A glutamate on one helix of the target, a SagB/ThcOx family dehydrogenase from Bacteroidales, sets a negative charge beside a patch of leucines. The starting nanobody meets it with a tryptophan and a valine from CDR2 and an arginine from CDR3. All structures and binding effects described here are computed predictions, and none is an experimental measurement.

Target sequence: MIKKYRKSLMIMATLFSTLAGNAQPTALPAPEKTGGATIMEALWNRKACREFSDRSLTEQQLSNLLWAATGVNRPDEGKRTNATAVNMQEVSVYAVLPSGVCLYDHATHSLRKVANGDHRQLVAAGQDFVNDAPVSLVIVVDMGKFGDRQEMMRPMGAADAGIVAQNISLFCAATGLATVIRGTMDRKALQKLLGLKEGQEPLLNCPVGYARQH

Starting nanobody: QVQLQESGGGLVQAGGSLRLSCAASGHTLKDNPMGWFRQAPGKEREFVGAIWWNGGVTSYADSVKDRFTISRDNAKNTVYLEMNNLKPEDTAVYYCAAADEDRVSIRDEEDVAYWGQGTQVTVSS

Computed backbone of the complex, before any changes:
Amino acid sequence: MIKKYRKSLMIMATLFSTLAGNAQPTALPAPEKTGGATIMEALWNRKACREFSDRSLTEQQLSNLLWAATGVNRPDEGKRTNATAVNMQEVSVYAVLPSGVCLYDHATHSLRKVANGDHRQLVAAGQDFVNDAPVSLVIVVDMGKFGDRQEMMRPMGAADAGIVAQNISLFCAATGLATVIRGTMDRKALQKLLGLKEGQEPLLNCPVGYARQH
Amino acid sequence: QVQLQESGGGLVQAGGSLRLSCAASGHTLKDNPMGWFRQAPGKEREFVGAIWWNGGVTSYADSVKDRFTISRDNAKNTVYLEMNNLKPEDTAVYYCAAADEDRVSIRDEEDVAYWGQGTQVTVSS
Repeated sequence: MIKKYRKSLMIMATLFSTLAGNAQPTALPAPEKTGGATIMEALWNRKACREFSDRSLTEQQLSNLLWAATGVNRPDEGKRTNATAVNMQEVSVYAVLPSGVCLYDHATHSLRKVANGDHRQLVAAGQDFVNDAPVSLVIVVDMGKFGDRQEMMRPMGAADAGIVAQNISLFCAATGLATVIRGTMDRKALQKLLGLKEGQEPLLNCPVGYARQH
Repeated sequence: QVQLQESGGGLVQAGGSLRLSCAASGHTLKDNPMGWFRQAPGKEREFVGAIWWNGGVTSYADSVKDRFTISRDNAKNTVYLEMNNLKPEDTAVYYCAAADEDRVSIRDEEDVAYWGQGTQVTVSS
């Protein structure tokens, strides 16, 4: 009796989920777990890059990059590559591309379409080199997840954004990509574009691409 | 009503090249993911490749990777499949496909909202 009742609930939950969805998440290819430099080589080579070539990233490179930033690496526990204060998991990553914006869904390793068009100027905020990058990762912290402790925990939320940014920086150094960690961006315009609620704050961004060759 | 019309198919020698075009009419698809599928005789239709809604990212089946290239020209409401170093096993009917605007890309037939009528590509030995 209990097994049959649980199966019925699962079927109803599945049907309800498929009927309620407006936006369709797109699965990314599985992250590649081999290759790249050793951690010590990545640490030795990691640096800020403010000059990008016009090369695009492949779908597989975007998948690997997003997973390295904040993906699930312990699926049985739902835990991620980046630490967060008290395991709050309050950090989200948006990808700003030349003609669109996506939200990375770490739980399903998928992308959800957020906006059409070129919004890279909102990330650049007057620093034109950012417009040359094939992708900018915007790191958003939901301070509201700390509830009554929001003000006390704001420094830890900011630190959590920094952990994601350093994952991105080390990944790029290990895989022949280039990036810089930035605080400058048009936060108000991004909050509106991304549909962020009060307490959800874009704190850092990382333009990612190939370094320009001289 | 969205209509997708493929062109550019035909007979080509192994090692040769072809360029397929897919012109869309009835609606501008500049914000839709686009892709290509193919069906060889007696086989199921299979994914060939896709271009994301924003035009900046492409994906390909392993069997055509590095030989086929997808591009789009939104001003002409057209998507292209450039096929190089063709092999006899590439012989198939090629179908243009589009997904709805709420998707980032196409991964399989379940994602497809609109199909073209298909164009024959035949690669001789």

Numbering is sequential along each chain and follows no antibody scheme. Every substitution is in the nanobody, and each variant is compared with the working design, the best one so far.

## Variant 1

With N54→R, T58→Y and R107→G, predicted affinity falls sharply. Originally, binder N54 makes a backbone hydrogen bond to target S99, while T58 grazes the helix glutamate, target E59, and R107 forms a salt bridge with it. The variant has no reliable pose, so its contacts are unknown.

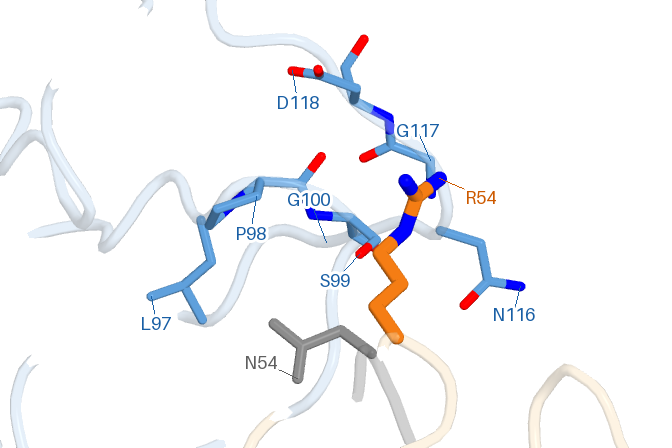
N54→R overlaid on the earlier pose, with the old side chain gray, the new one orange and target residues, including L97 and S99, blue. Throughout, dashed lines are the polar contacts of just the one model drawn; a bond that most other predictions lack is treated as absent in the text.

## Variant 2

W52→R, W53→M and S105→Q give much lower predicted affinity and no dependable pose. Binder W52 normally covers target L28, L62, L97 and L111 and hydrogen-bonds to E59. W53 lies against target L97, G100, C102 and K113, while binder S105 is peripheral. Putting a charge among leucines is one plausible cost.

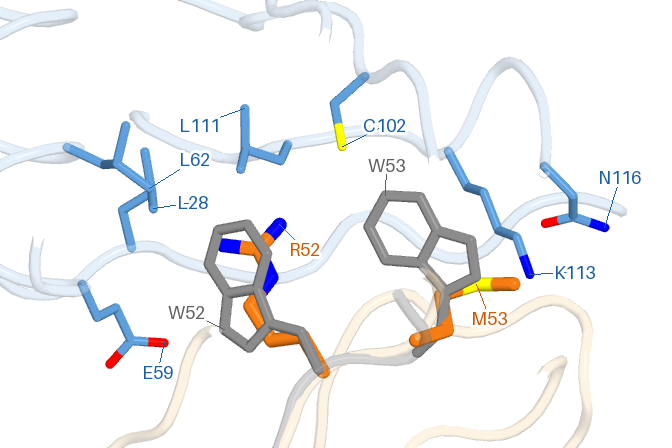
W52→R and W53→M on the earlier pose, near target E59, L111 and K113.

## Variant 3

Predicted affinity drops steeply with E101→D, D102→Y and V104→I. The original residues make backbone hydrogen bonds to target K113, Q24 and T26, respectively. New side chains could disturb this CDR3 arrangement, but the variant cannot be placed reliably.

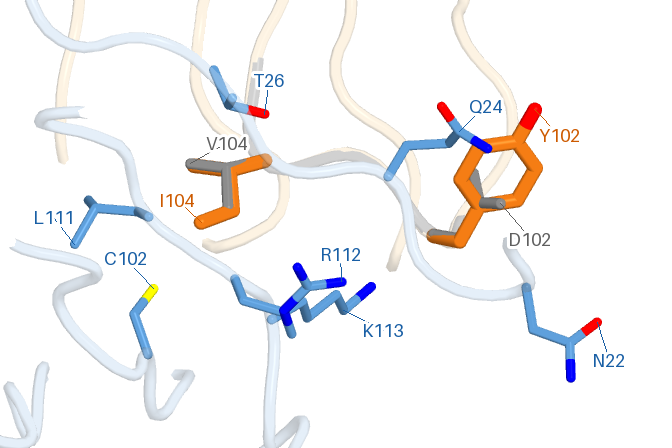
V104→I and D102→Y on the earlier pose, near target Q24, T26 and K113.

## Variant 4

Combining W52→Y, V57→F and R103→L leaves predicted affinity far lower and the pose uncertain. In the working design, V57 rests on target E59 and L62, and R103 on target Q24. Tyrosine may cover the leucine patch less fully than tryptophan, though its effect is not isolated.

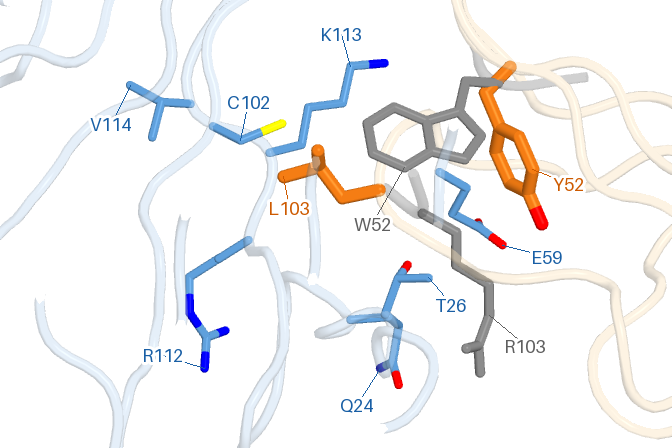
W52→Y and R103→L on the earlier pose, near target E59 and Q24.

## Variant 5

V57→I, R103→Q and V104→Q bring a large fall in predicted affinity, and no convincing pose emerges. Binder V104 ordinarily sits against target T26, L111 and K113, where a longer, polar glutamine may fit poorly.

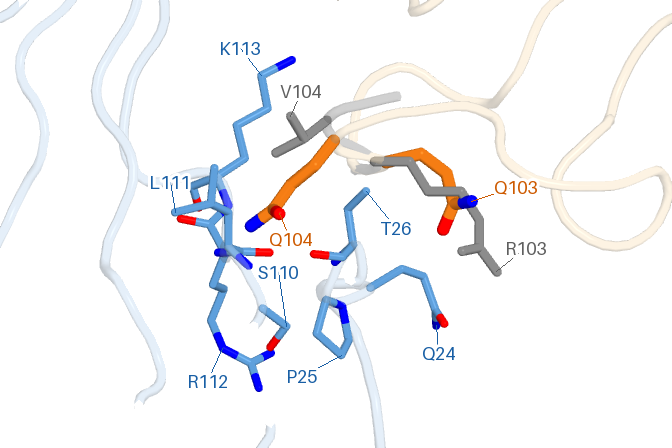
V104→Q and R103→Q on the earlier pose, near target Q24, T26 and L111.

## Variant 6

With N54→S, V57→I and D100→P, predicted affinity rises. S54 gives up the backbone hydrogen bond to target S99 but touches both it and L97. I57 keeps target E59 and loses L62. Position 100 makes no steady contact before or after; proline might stiffen CDR3, but credit cannot be assigned. All three substitutions enter the working design.

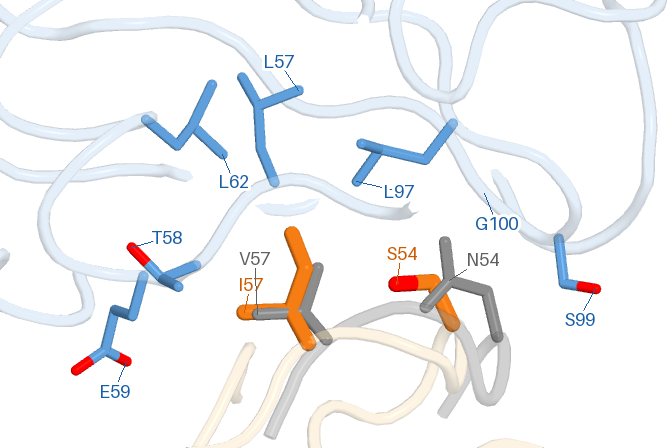
V57→I and N54→S with target E59, L62, L97 and S99.

## Variant 7

Predicted affinity is much lower after S54→R, S59→T and R107→S, and the pose is unresolved. Beforehand, binder S59 touches target E59, and R107 both pairs with that glutamate and hydrogen-bonds to the target A27 backbone. Both variants with arginine at 54 fare badly, suggesting limited room, although both also replace R107.

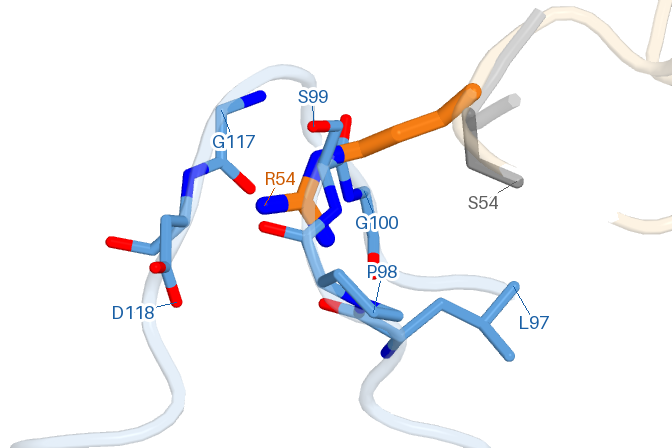
S54→R on the earlier pose, near target L97, P98 and S99.

## Variant 8

D31→F, D102→Y and R107→L send predicted affinity far down. Binder D31 had contacted target K113 and N116, D102 target Q24, and R107 target A27 and E59. Greasier side chains may suit these largely polar partners poorly, but there is no trustworthy pose to check.

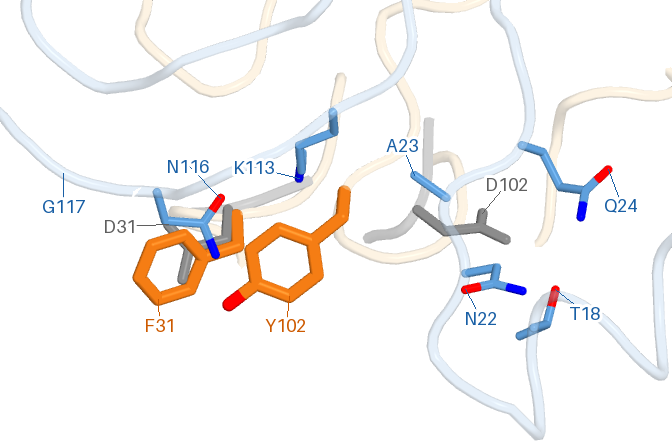
D102→Y and D31→F on the earlier pose, near target Q24, K113 and N116.

## Variant 9

R103→Y alone lowers predicted affinity. Tyrosine leans on target Q24 as arginine does, so the contacts do not explain the difference.

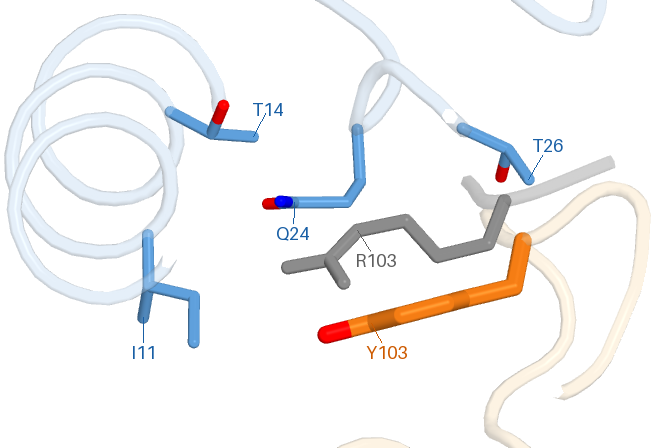
R103→Y with target Q24 and T26.

## Variant 10

With D31→S, predicted affinity falls. Serine preserves the backbone hydrogen bond to target K113 but no longer touches target N116. The longer aspartate probably helps by reaching that neighbour.

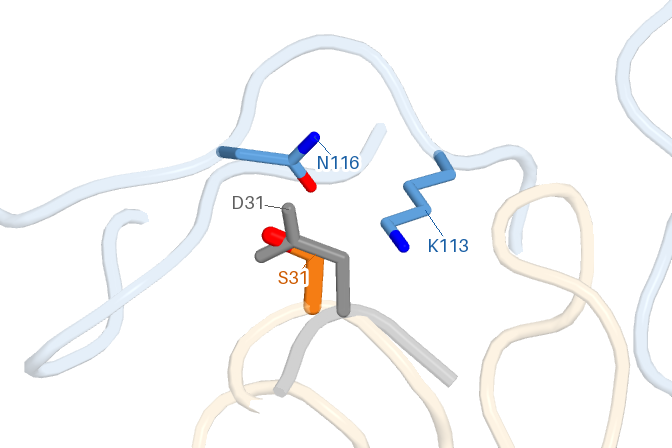
D31→S with target K113 and N116.

## Variant 11

S54→N, D102→A and V104→F yield far lower predicted affinity and no credible pose. Asparagine at 54 is compatible with the starting interface, so suspicion falls on CDR3. Alanine offers target Q24 less surface, and phenylalanine may crowd valine's place against target T26, L111 and K113.

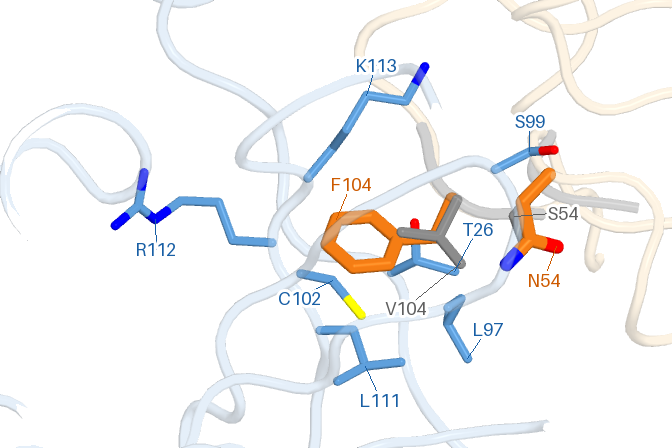
V104→F and S54→N on the earlier pose, near target T26, S99 and L111.

## Variant 12

Predicted affinity is lower with D31→N, W52→L and R103→H. N31 retains the aspartate's contacts, but H103 only brushes target Q24. L52 still touches target E59, yet loses the hydrogen bond and the whole leucine patch, a likely cost. New backbone hydrogen bonds, from binder G56 to target S56 and binder T58 to target E59, apparently do not compensate.

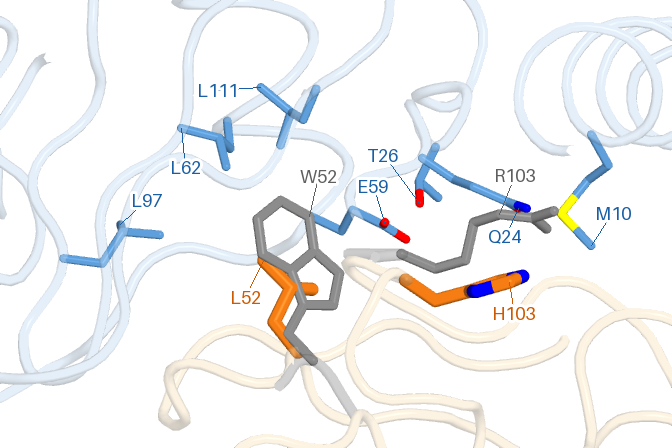
W52→L and R103→H with target Q24, E59, L62 and L97.

## Variant 13

W53→V by itself makes predicted affinity fall sharply. Tryptophan spans target L97, G100, V101, C102 and K113 and hydrogen-bonds to N116, whereas valine reaches only target S99. Despite new CDR2 hydrogen bonds elsewhere, binder D31 loses its contacts and W52 leaves target L28. A large ring at 53 seems to support neighbouring contacts as well as its own.

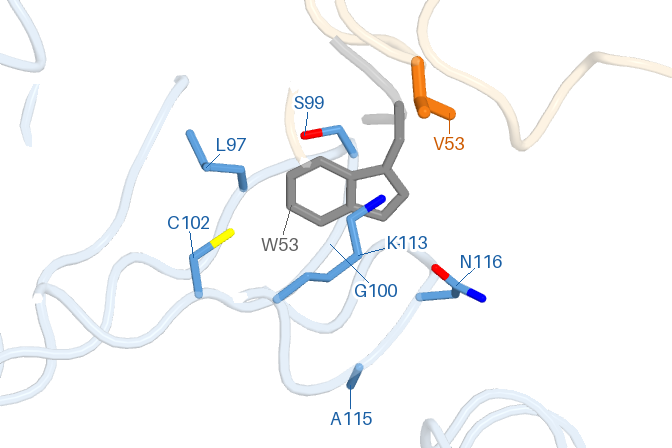
W53→V with target S99, C102, K113 and N116.

## Variant 14

With L29→F, predicted affinity is higher. Neither side chain contacts the target steadily, so this CDR1 effect is probably indirect. Binder W53 trades target L97 and V101 for contact with S99 and a hydrogen bond to its backbone, while S54 also leaves target L97. F29 is carried forward.

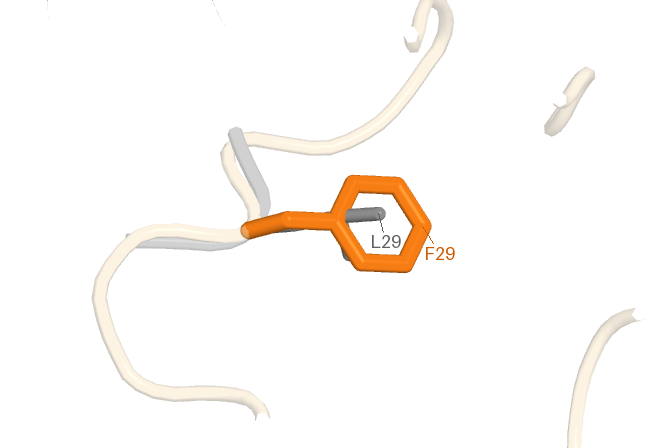
L29→F, with the old binder laid onto the new pose and no target residue close enough to draw.

## Variant 15

V112→I lowers predicted affinity. This CDR3 position has no lasting target contact in either form, yet W53 returns from target S99 to L97 and V101, and S54 regains target L97. Undoing the previous shift may account for the loss.

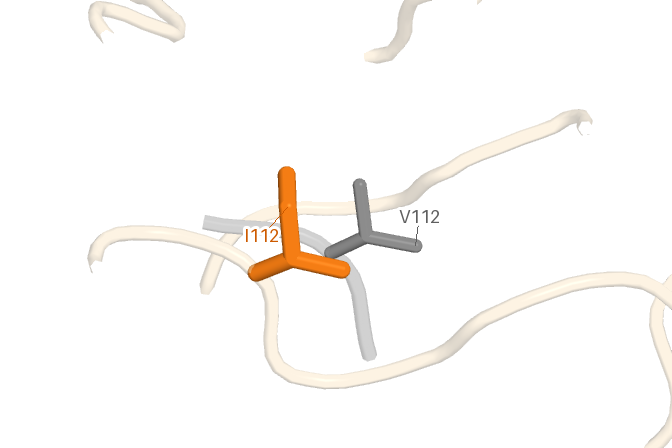
V112→I, with no target residue near enough to draw.

## Variant 16

After I57→F, E101→P and S105→F, predicted affinity is far lower and the placement doubtful. Previously, I57 touches target E59, E101 makes a backbone hydrogen bond to target K113, and S105 skims target T26 and E59. Proline could distort the loop, or the added rings could crowd the target glutamate.

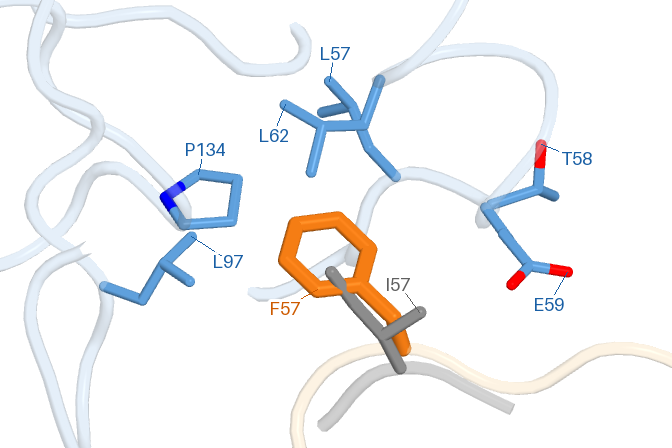
I57→F with target E59 and L62.

## Variant 17

Predicted affinity falls with R103→H. Like tyrosine, histidine keeps the contact with target Q24. Arginine's charge or flexibility may matter, but the contacts leave this open.

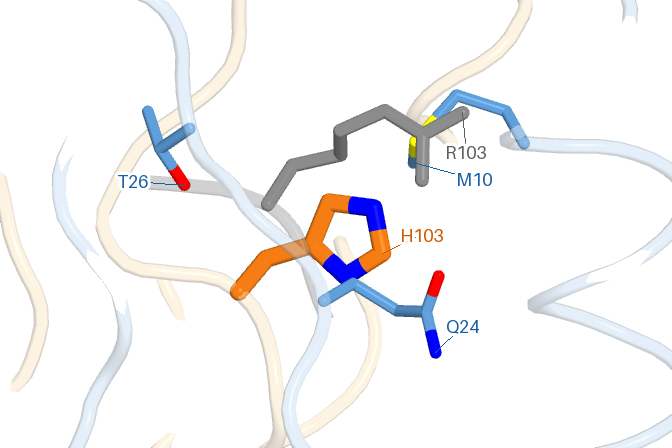
R103→H with target M10, Q24 and T26.

## Variant 18

W53→F, S54→A and R107→N together raise predicted affinity. F53 stays against target S99, G100, C102 and K113 without tryptophan's hydrogen bonds, and A54 still touches target S99. N107 keeps the bond to the target A27 backbone but drops the salt bridge. Elsewhere, V104 gains contact with target L111, and D31 loses a hydrogen bond to target N116. Better fit may outweigh the lost polar contacts, though no substitution is isolated. All three are kept.

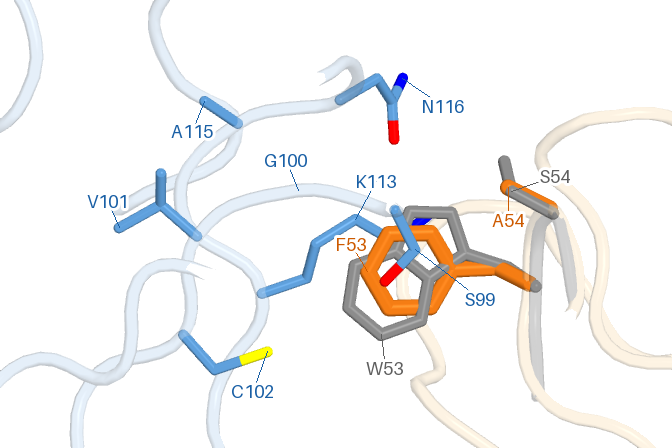
W53→F and S54→A with target S99, G100, C102 and K113.

## The final design

Variant 18 is the best overall, with predicted affinity far higher than at the start. It carries L29→F, W53→F, N54→A, V57→I, D100→P and R107→N.

Final sequence: QVQLQESGGGLVQAGGSLRLSCAASGHTFKDNPMGWFRQAPGKEREFVGAIWFAGGITSYADSVKDRFTISRDNAKNTVYLEMNNLKPEDTAVYYCAAAPEDRVSINDEEDVAYWGQGTQVTVSS

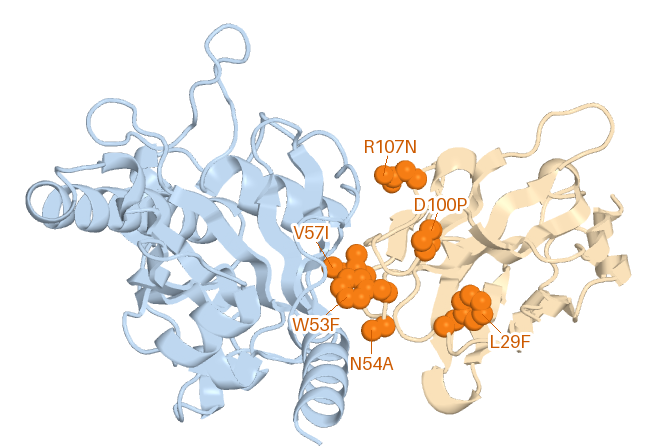
The final complex, with the target pale blue, the binder pale orange and side chains that differ from the start as orange spheres.

## What this target wants

The predictions favor an aromatic pair in CDR2: tryptophan at 52, covering the target's leucines and hydrogen-bonding to E59, and phenylalanine or tryptophan at 53, against target G100, C102 and K113. Beside them, the improved designs carry a small residue at 54 and isoleucine at 57.

Around this core, binder D31 and E101 hold target K113 through backbone hydrogen bonds, D102 and R103 meet target Q24, and the compact V104 fits against target T26 and L111. Arginine or asparagine at 107 can bond to the target A27 backbone, and the salt bridge appears dispensable in the final combination. F29 seems to help indirectly.

The predictions disfavor valine at 53, serine at 31, tyrosine or histidine at 103, and isoleucine at 112. Replacing W52, enlarging V104 or putting arginine at 54 also looks unfavorable, although that evidence comes only from combined substitutions.